Reshaping an antibody against a Devosia DUF4189 protein

A tyrosine on a helix is the landmark of this site, with several antibody side chains gathered around its ring and a group of strands alongside. It belongs to the target, a DUF4189 domain-containing protein from an unclassified Devosia. All structures and outcomes here come from computation, not from experiment.

Target sequence: MRQTVLAALLMLAGLLGTMREAVAYTAVAVSGSLAYGFCNNMQSQGEADSCALSYCQQGAADPDTCAIGLRSEPTGNYALAIGGGSWGVAMGQSQADADRDALGYCANSACAVVARWTEGIVRGN

Starting antibody Fv: VH: QVQLVQSGAEVKKPGSSVKVSCKASGGTVLLYGISWVRQAPGQGLEWMGSILLIFRTTNYAQKFQGRVTITADESTSTAYMELSSLRSEDTAVYYCARSQNNHLLHWGQGTLVTVSS VL: DIQMTQSPSSVSASVGDRVTITCRASQGIDKGLNWYQQKPGKAPKLLIYAADYLRSGVPSRFSGSGSGTDFTLTISSLQPEDFATYYCQQISSGVTFGQGTKVEIK

This is the structural model for those sequences.
Amino acid sequence: MRQTVLAALLMLAGLLGTMREAVAYTAVAVSGSLAYGFCNNMQSQGEADSCALSYCQQGAADPDTCAIGLRSEPTGNYALAIGGGSWGVAMGQSQADADRDALGYCANSACAVVARWTEGIVRGN
Amino acid sequence: QVQLVQSGAEVKKPGSSVKVSCKASGGTVLLYGISWVRQAPGQGLEWMGSILLIFRTTNYAQKFQGRVTITADESTSTAYMELSSLRSEDTAVYYCARSQNNHLLHWGQGTLVTVSS
Amino acid sequence: DIQMTQSPSSVSASVGDRVTITCRASQGIDKGLNWYQQKPGKAPKLLIYAADYLRSGVPSRFSGSGSGTDFTLTISSLQPEDFATYYCQQISSGVTFGQGTKVEIK
């Protein structure tokens, strides 16, 4: 479950008559055998990293090789593609652009997008 | 913004070694490779090898196997390429490039290595 | 190792011309082919990846096609800034560059 602290921030913002959304953190972990873990909408980069590493380790034949391969910054739409022993990661102005570019970097007809996410919403005044 | 900065030009004698550094900065993707590509004067691009930084997994072109060593220091985001037993035909510009799955997305400025007596 | 053979080795062309460069792999490489542009004294730049994916910021007059063993880079209407050397690169098994194709002023 990827729960944000949005509820706590909404209570604080109510006193000022404005609401600010927290910056959401994402991490992707990958093993040497290309097992992966993906977590988004986390309260901190440390939580995102730990979450992504945990999922990578659960899925990997080589769990000790899991390492963070992506941390989210800048704001955008992200995609991870895997297939044919290959991988690709991309960010785009739209999810369709991110998906397309991730598949392109994966560069194999067996590639499929396995994860999609968006980074952070910053609401200005 | 990804930037790659290479160490400066070198003049070497035959039989010696050279070690070229490549410091990467910027970008959000940590699962990237640093590839080394050389280009002799008036000639084409020649891939030497790569390292996948976070795993320190290396892959070398067969031509350079045994003479090239690629290493990395993740704490400084710096890769190194060492070429041993230099000969005059090793005179070239040596590029590092940051890659995603061997797509060479960002290139360093190049390092001229001249091997002469 | 997979050998990459580019054709032609050079082409003499005028601004506005359509230029076609081919690259042939010695064995199937699926979509694992990239195209780079290099101008004298500069590092190469990735133009096209996965055979036909145009990199962001590359003009739409550049296009790529092919899969398997036979690949093509096309410049639909050559501009003055397109006079350069072009390289294909396979990434299916290790990495190999083609020998390059020089596009120069007629």
């Amino acid at each position: 479950m990827r729960q944000t602290v949005l509820a706590a921030l909404l209570m604080l913002a109510g006193l000022l008559g404005t609401m600010r959304e927290a910056v959401a953190y994402t991490a992707v972990a990958v093993s040497g055998s290309l097992a992966y873990g993906f977590c988004n909408n986390m309260q901190s980069q440390g939580e995102a990293d730990s979450c992504a590493l945990s999922y990578c380790q659960q899925g990997a034949a080589d769990p000790d090789t899991c390492a963070i391969g992506l941390r989210s910054e800048p704001t955008g739409n992200y995609a991870l593609a895997i297939g044919g022993g290959s991988w690709g990661v991309a960010m785009g102005q739209s999810q369709a652009d991110a998906d397309r570019d991730a598949l392109g970097y994966c560069a194999n007809s067996a590639c499929a997008v396995v994860a999609r996410w968006t980074e952070g919403i910053v609401r200005g005044n | 913004q990804v930037q790659l900065v290479q160490s400066g030009a070198e003049v070497k004698k035959p039989g010696s070694s050279v070690k070229v550094s490549c410091k990467a900065s910027g970008g959000t993707v940590l699962l990237y490779g640093i590839s080394w590509v050389r280009q002799a004067p008036g000639q084409g691009l020649e891939w030497m090898g790569s390292i996948l930084l976070i795993f320190r997994t290396t892959n070398y072109a067969q031509k350079f196997q045994g003479r090239v060593t690629i290493t990395a220091d993740e704490s400084t985001s710096t890769a190194y390429m060492e070429l041993s037993s230099l000969r005059s035909e090793d005179t070239a510009v040596y590029y590092c490039a940051r890659s995603q799955n061997n797509h060479l997305l960002h290139w360093g400025q190049g390092t001229l290595v001249t091997v002469s007596s | 190792d997979i050998q990459m053979t580019q054709s032609p080795s050079s082409v003499s062309a005028s601004v506005g011309d359509r230029v076609t460069i081919t690259c042939r792999a010695s064995q199937g490489i699926d979509k694992g082919l990239n195209w780079y542009q290099q101008k004298p004294g500069k590092a190469p730049k990735l133009l096209i990846y996965a055979a036909d994916y145009l990199r962001s910021g590359v003009p739409s007059r550049f296009s790529g096609s092919g899969s398997g063993t036979d690949f093509t880079l096309t410049i639909s209407s050559l501009q003055p800034e397109d006079f350069a050397t072009y390289y294909c690169q396979q990434i299916s098994s290790g990495v190999t560059f083609g020998q390059g194709t020089k596009v120069e002023i007629k």

Numbering runs sequentially along each chain. Antibody residues are marked VH or VL, and unmarked residues belong to the target. Each trial makes several swaps together in the template, the best design so far, so its outcome belongs to the whole set.

Relative to the starting template, trial 1, VH L31Y and N101S with VL Y53K, is predicted to bind far worse. In the template, VH L31 lies against V30, G69 and W87, VH N101 hydrogen-bonds to S86 and the backbone of Y105 and C106, and VL Y53 covers R100 and G104. Serine may be too short for those bonds, but the variant has no reliable pose in which to check.

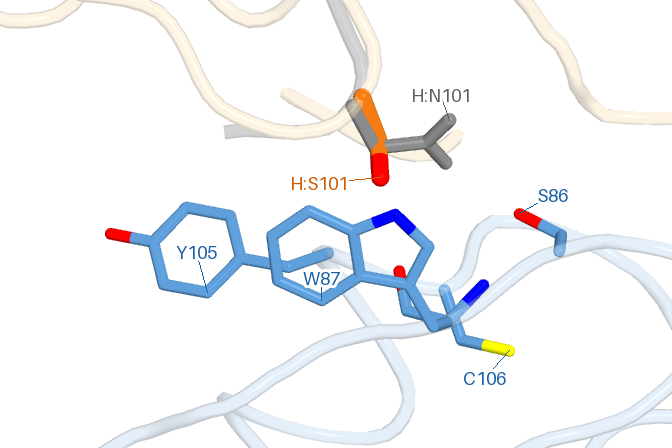
VH N101S near S86, W87, Y105 and C106, laid onto the earlier pose, with the old side chain gray, the new one orange and target residues blue. Each close-up shows one of several predicted models, with close polar atoms joined by dashes; only those that persist from model to model count as bonds in the text.

Trial 2, VH L31V and I54V, is expected to make a better binder. VH V31 only grazes G69, giving up the leucine's packing and backbone bond, while VH V54 trades A67 for I68 and R71. VH F55 also reaches I68, and VL K31 meets S109. Smaller side chains may let the loops settle differently along the strand. This becomes the template.

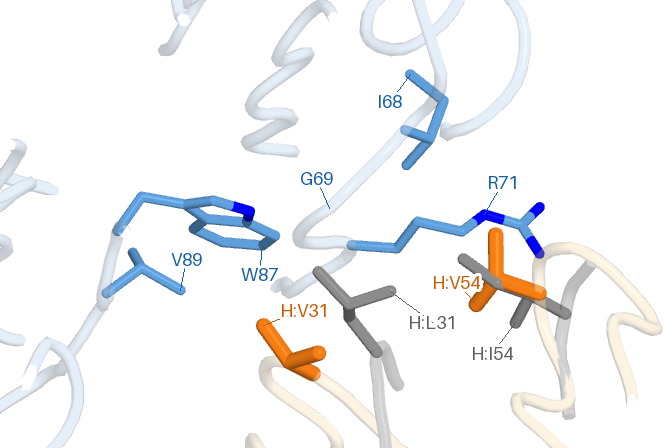
VH L31V and I54V near I68, G69, R71, W87 and V89, with the old binder laid onto the new pose.

In trial 3, VH H103L with VL G32E and Y49S seems strongly unfavorable to predicted binding. No dependable pose emerges. In the template, VH H103 rests on Y105, VL G32 brushes A107, and VL Y49 covers G104 and Y105 while hydrogen-bonding to D101. Serine plausibly lacks the reach for either of the tyrosine's jobs.

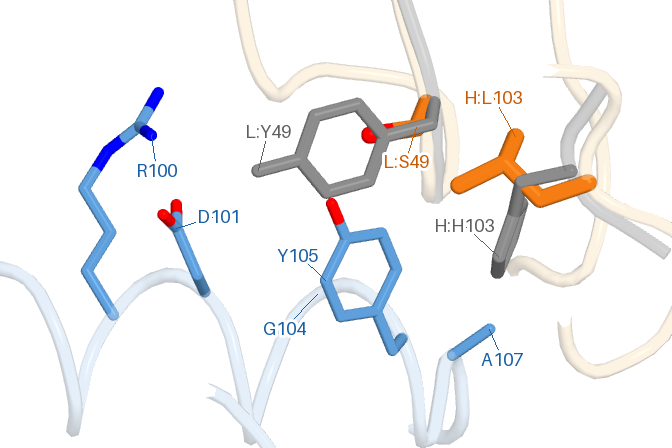
VL Y49S and VH H103L near R100, D101, G104, Y105 and A107, laid onto the earlier pose.

In silico, trial 4, VH L30Y and N101S with VL Y53R, should lower affinity. VH Y30 gains a backbone bond to R71, and VH S101 touches the target only lightly, as the asparagine does in this template. VL R53 bonds to the R100 backbone instead of packing on that residue, while VL L54 loses its bond to R100 and VL K31 leaves S109. The new bonds apparently do not repay the losses.

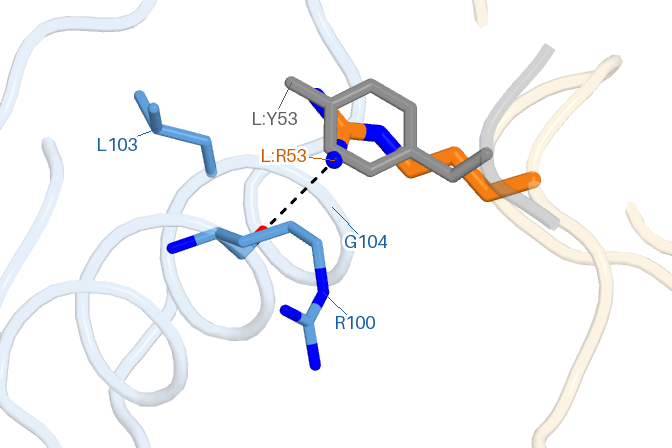
VL Y53R beside R100, L103 and G104.

Under trial 5, VH V29P and F55Y with VL Y49V, the modelled interface becomes much weaker. VH V29 skims R71 and S72 in the template, and VH F55 lies on A67 and I68. Proline may constrain the loop, and valine cannot supply the bond from VL Y49 to D101, but without a trustworthy pose the cause stays open.

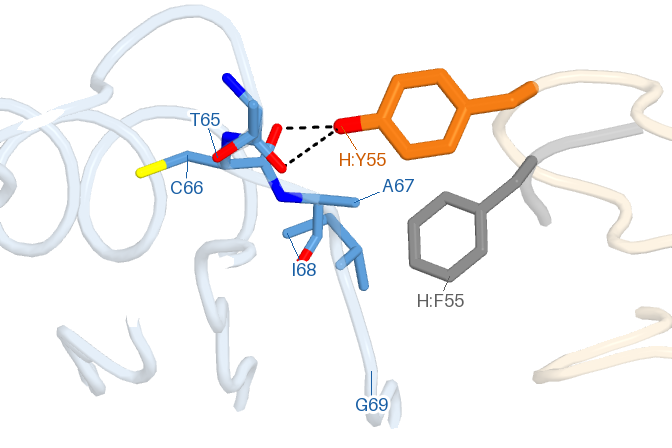
VH F55Y beside T65, C66, A67, I68 and G69.

For trial 6, VH V29Y and H103Q with VL L54E, the computation gives tighter binding. VH Y29 packs on R71, which valine hardly reached. VH Q103 keeps the histidine's contact with Y105 and adds a hydrogen bond to the G104 backbone, a natural partner for a flexible amide. VL E54 retains its backbone bond to R100 and may complement that residue's charge. Although VH V54 leaves R71 and VH F55 leaves I68, this is the new template.

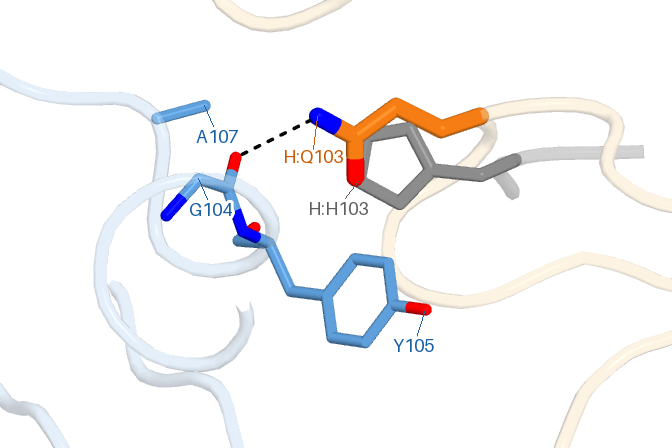
VH H103Q beside G104, Y105 and A107.

Against that template, trial 7, VH V31F with VL G32L and Y49F, is predicted to bind worse. VH F31 spreads from G69 onto V30, L80, W87 and V89, and VL L32 presses on A107. However, VL F49 lacks the hydroxyl that bonds to D101, and the pose shifts, taking VH T28 off P74, VH Y29 off R71 and VH L30 off L70. Added packing in one place can come with losses elsewhere.

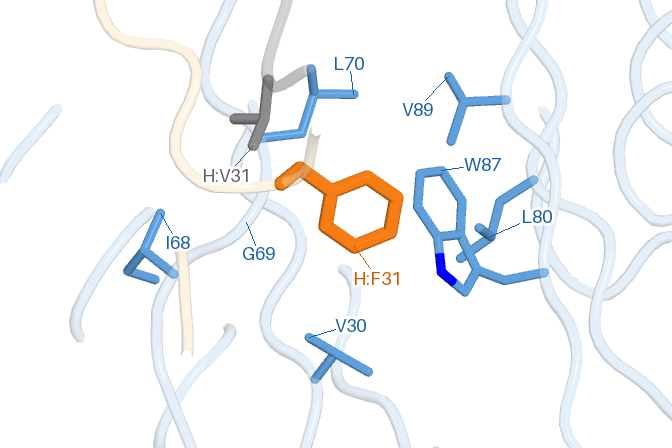
VH V31F among V30, I68, G69, L70, L80, W87 and V89.

Trial 8, VL K31L and Y53E, is expected to give a poorer binder. VL L31 touches S109 just as lysine does. VL E53 forms a salt bridge with R100 but gives up the tyrosine's packing on L103 and G104. Covering this helix face seems to be worth more than pairing its charge.

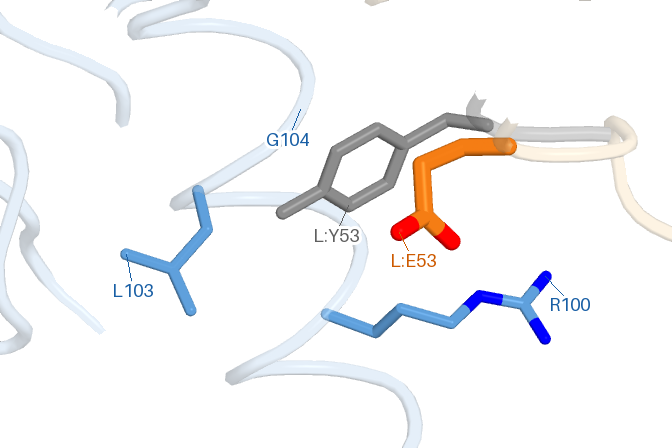
VL Y53E beside R100, L103 and G104.

The swaps of trial 9, VH L30E and L105F with VL D30L, appear highly unfavorable to modelled binding. The variant cannot be placed with confidence. In the template, VH L30 lies on L70 and VH L105 on Y105, nonpolar contacts that charge or bulk could disturb. VL D30 hydrogen-bonds to both the side chain and backbone of S109, which a leucine side chain cannot do.

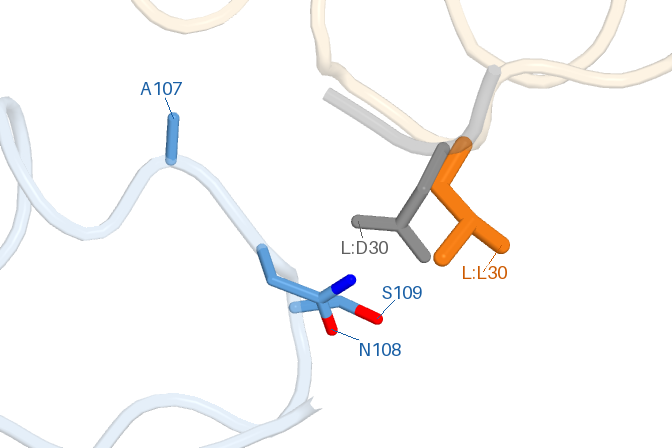
VL D30L near A107, N108 and S109, laid onto the earlier pose.

In silico, trial 10, VH F55A and T58A with VL D52Y, should raise affinity. VH A55 keeps only a trace of the phenylalanine's contact with A67, and the other positions have no steady contact before or after. Elsewhere, VH Y32 settles on G69 and V89 as VH V31 leaves G69 and L70, and framework residue VH E74 forms a salt bridge with R71. The benefit looks indirect, perhaps because removing a ring lets the domain reseat. This becomes the template.

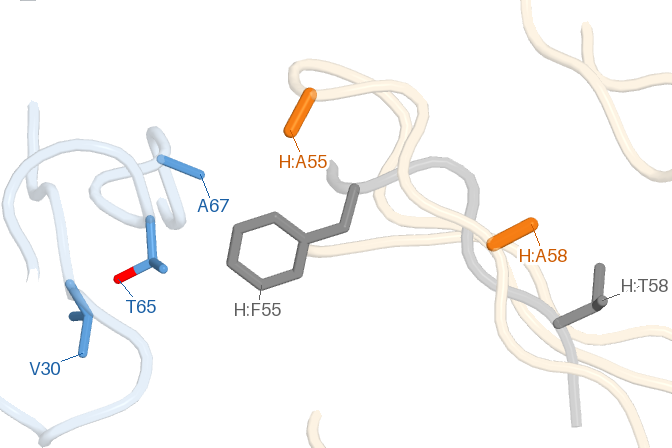
VH F55A and T58A, with V30, T65 and A67 drawn.

With trial 11, VH T28M and VL D30L and K31M, the predicted interface weakens sharply, and no credible pose remains. The template has VH T28 on P74 and VL K31 against A107 and N108. Leucine again removes the carboxylate of VL D30, a possible cause, though either methionine could contribute.

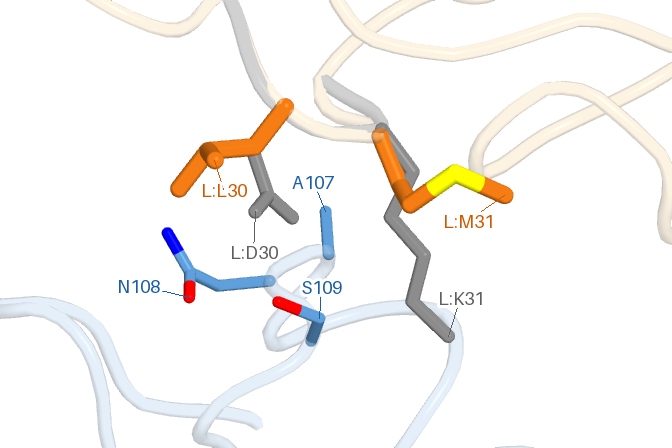
VL D30L and K31M near A107, N108 and S109, laid onto the earlier pose.

Computed binding for trial 12, VH Y29L with VL D30G and Y53R, is far weaker. VH Y29 only skims R71 and S72 in this template, so the likelier costs are the S109 bonds of VL D30 and the ring of VL Y53 over R100, L103 and G104. The pose is too uncertain to confirm this.

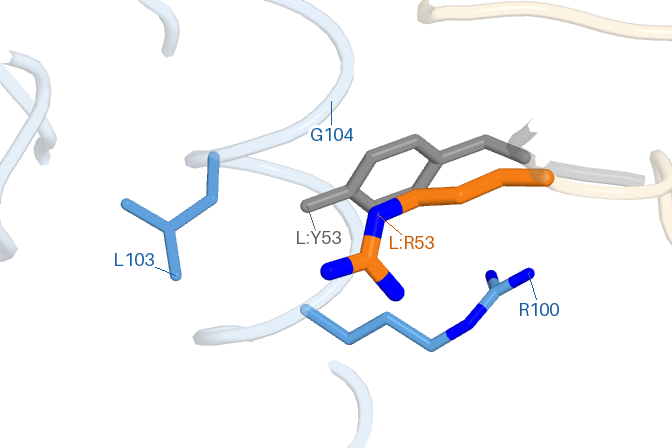
VL Y53R near R100, L103 and G104, laid onto the earlier pose.

Relative to the template, trial 13, VH T28S, L30R and N101E, is predicted to bind much worse. VH S28 still meets P74, and VH R30 grazes R71, bringing like charges together. VH E101 bonds to and packs on W87, abandoning the asparagine's bonds to S86 and the Y105 backbone. VH Y32 also leaves V89, and VL E54 loses its bond to R100. The longer, charged side chains may unsettle the fit.

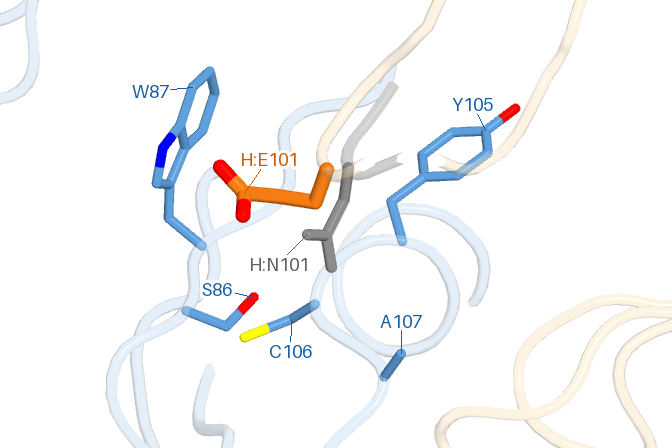
VH N101E beside S86, W87, Y105, C106 and A107.

Trial 14, VL D30E, Y49F and A50F, is expected to yield a worse binder. VL E30 keeps the charge but holds no steady contact, suggesting that length matters at S109. VL F49 packs without bonding to D101, and VL F50 adds N108 to the alanine's contacts with G104 and A107. VH Q103 loses its bond to G104, and VH T28 leaves P74.

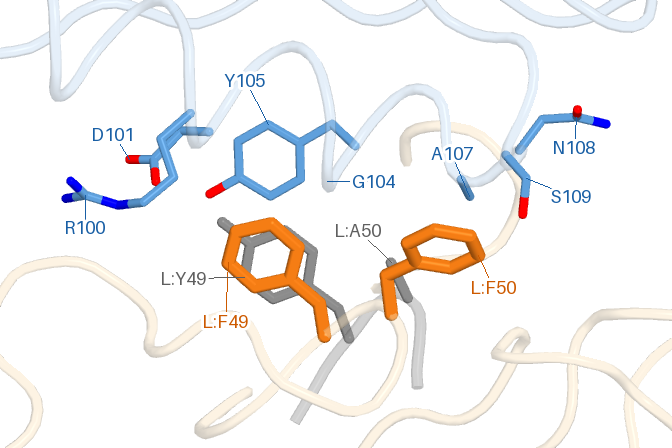
VL Y49F and A50F beside R100, D101, G104, Y105, A107, N108 and S109.

The best design overall is the template from trial 10, carrying VH V29Y, L31V, I54V, F55A, T58A and H103Q with VL D52Y and L54E. It is predicted to bind far better than the start, with a confidently modelled interface.

Final sequence: VH: QVQLVQSGAEVKKPGSSVKVSCKASGGTYLVYGISWVRQAPGQGLEWMGSILLVARTANYAQKFQGRVTITADESTSTAYMELSSLRSEDTAVYYCARSQNNQLLHWGQGTLVTVSS VL: DIQMTQSPSSVSASVGDRVTITCRASQGIDKGLNWYQQKPGKAPKLLIYAAYYERSGVPSRFSGSGSGTDFTLTISSLQPEDFATYYCQQISSGVTFGQGTKVEIK

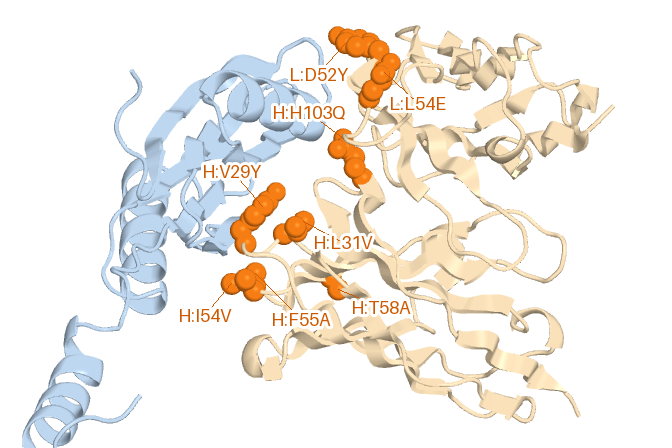
The final complex, with the target pale blue, the binder pale orange and side chains that differ from the start as orange spheres.

For this target, the predictions favor enclosing Y105 with VH Q100, Q103 and L105 and VL Y49, while the amides of VH Q100, N101 and Q103 bond to the backbone of V89, Y105 and G104. They favor tyrosine at VL 49, whose hydroxyl reaches D101, tyrosine at VL 53 to cover the helix, and a short aspartate at VL 30 for S109. Along the strands, they favor compact side chains at VH 31, 54 and 55, with VH Y32 on G69 and V89 and VH E74 paired with R71.

They argue against rings at VH 31, charges at VH 30 or VL 53, and replacing VH N101, VL D30 or VL Y49. Every variant with such a swap is predicted to bind worse, although none tests that swap alone.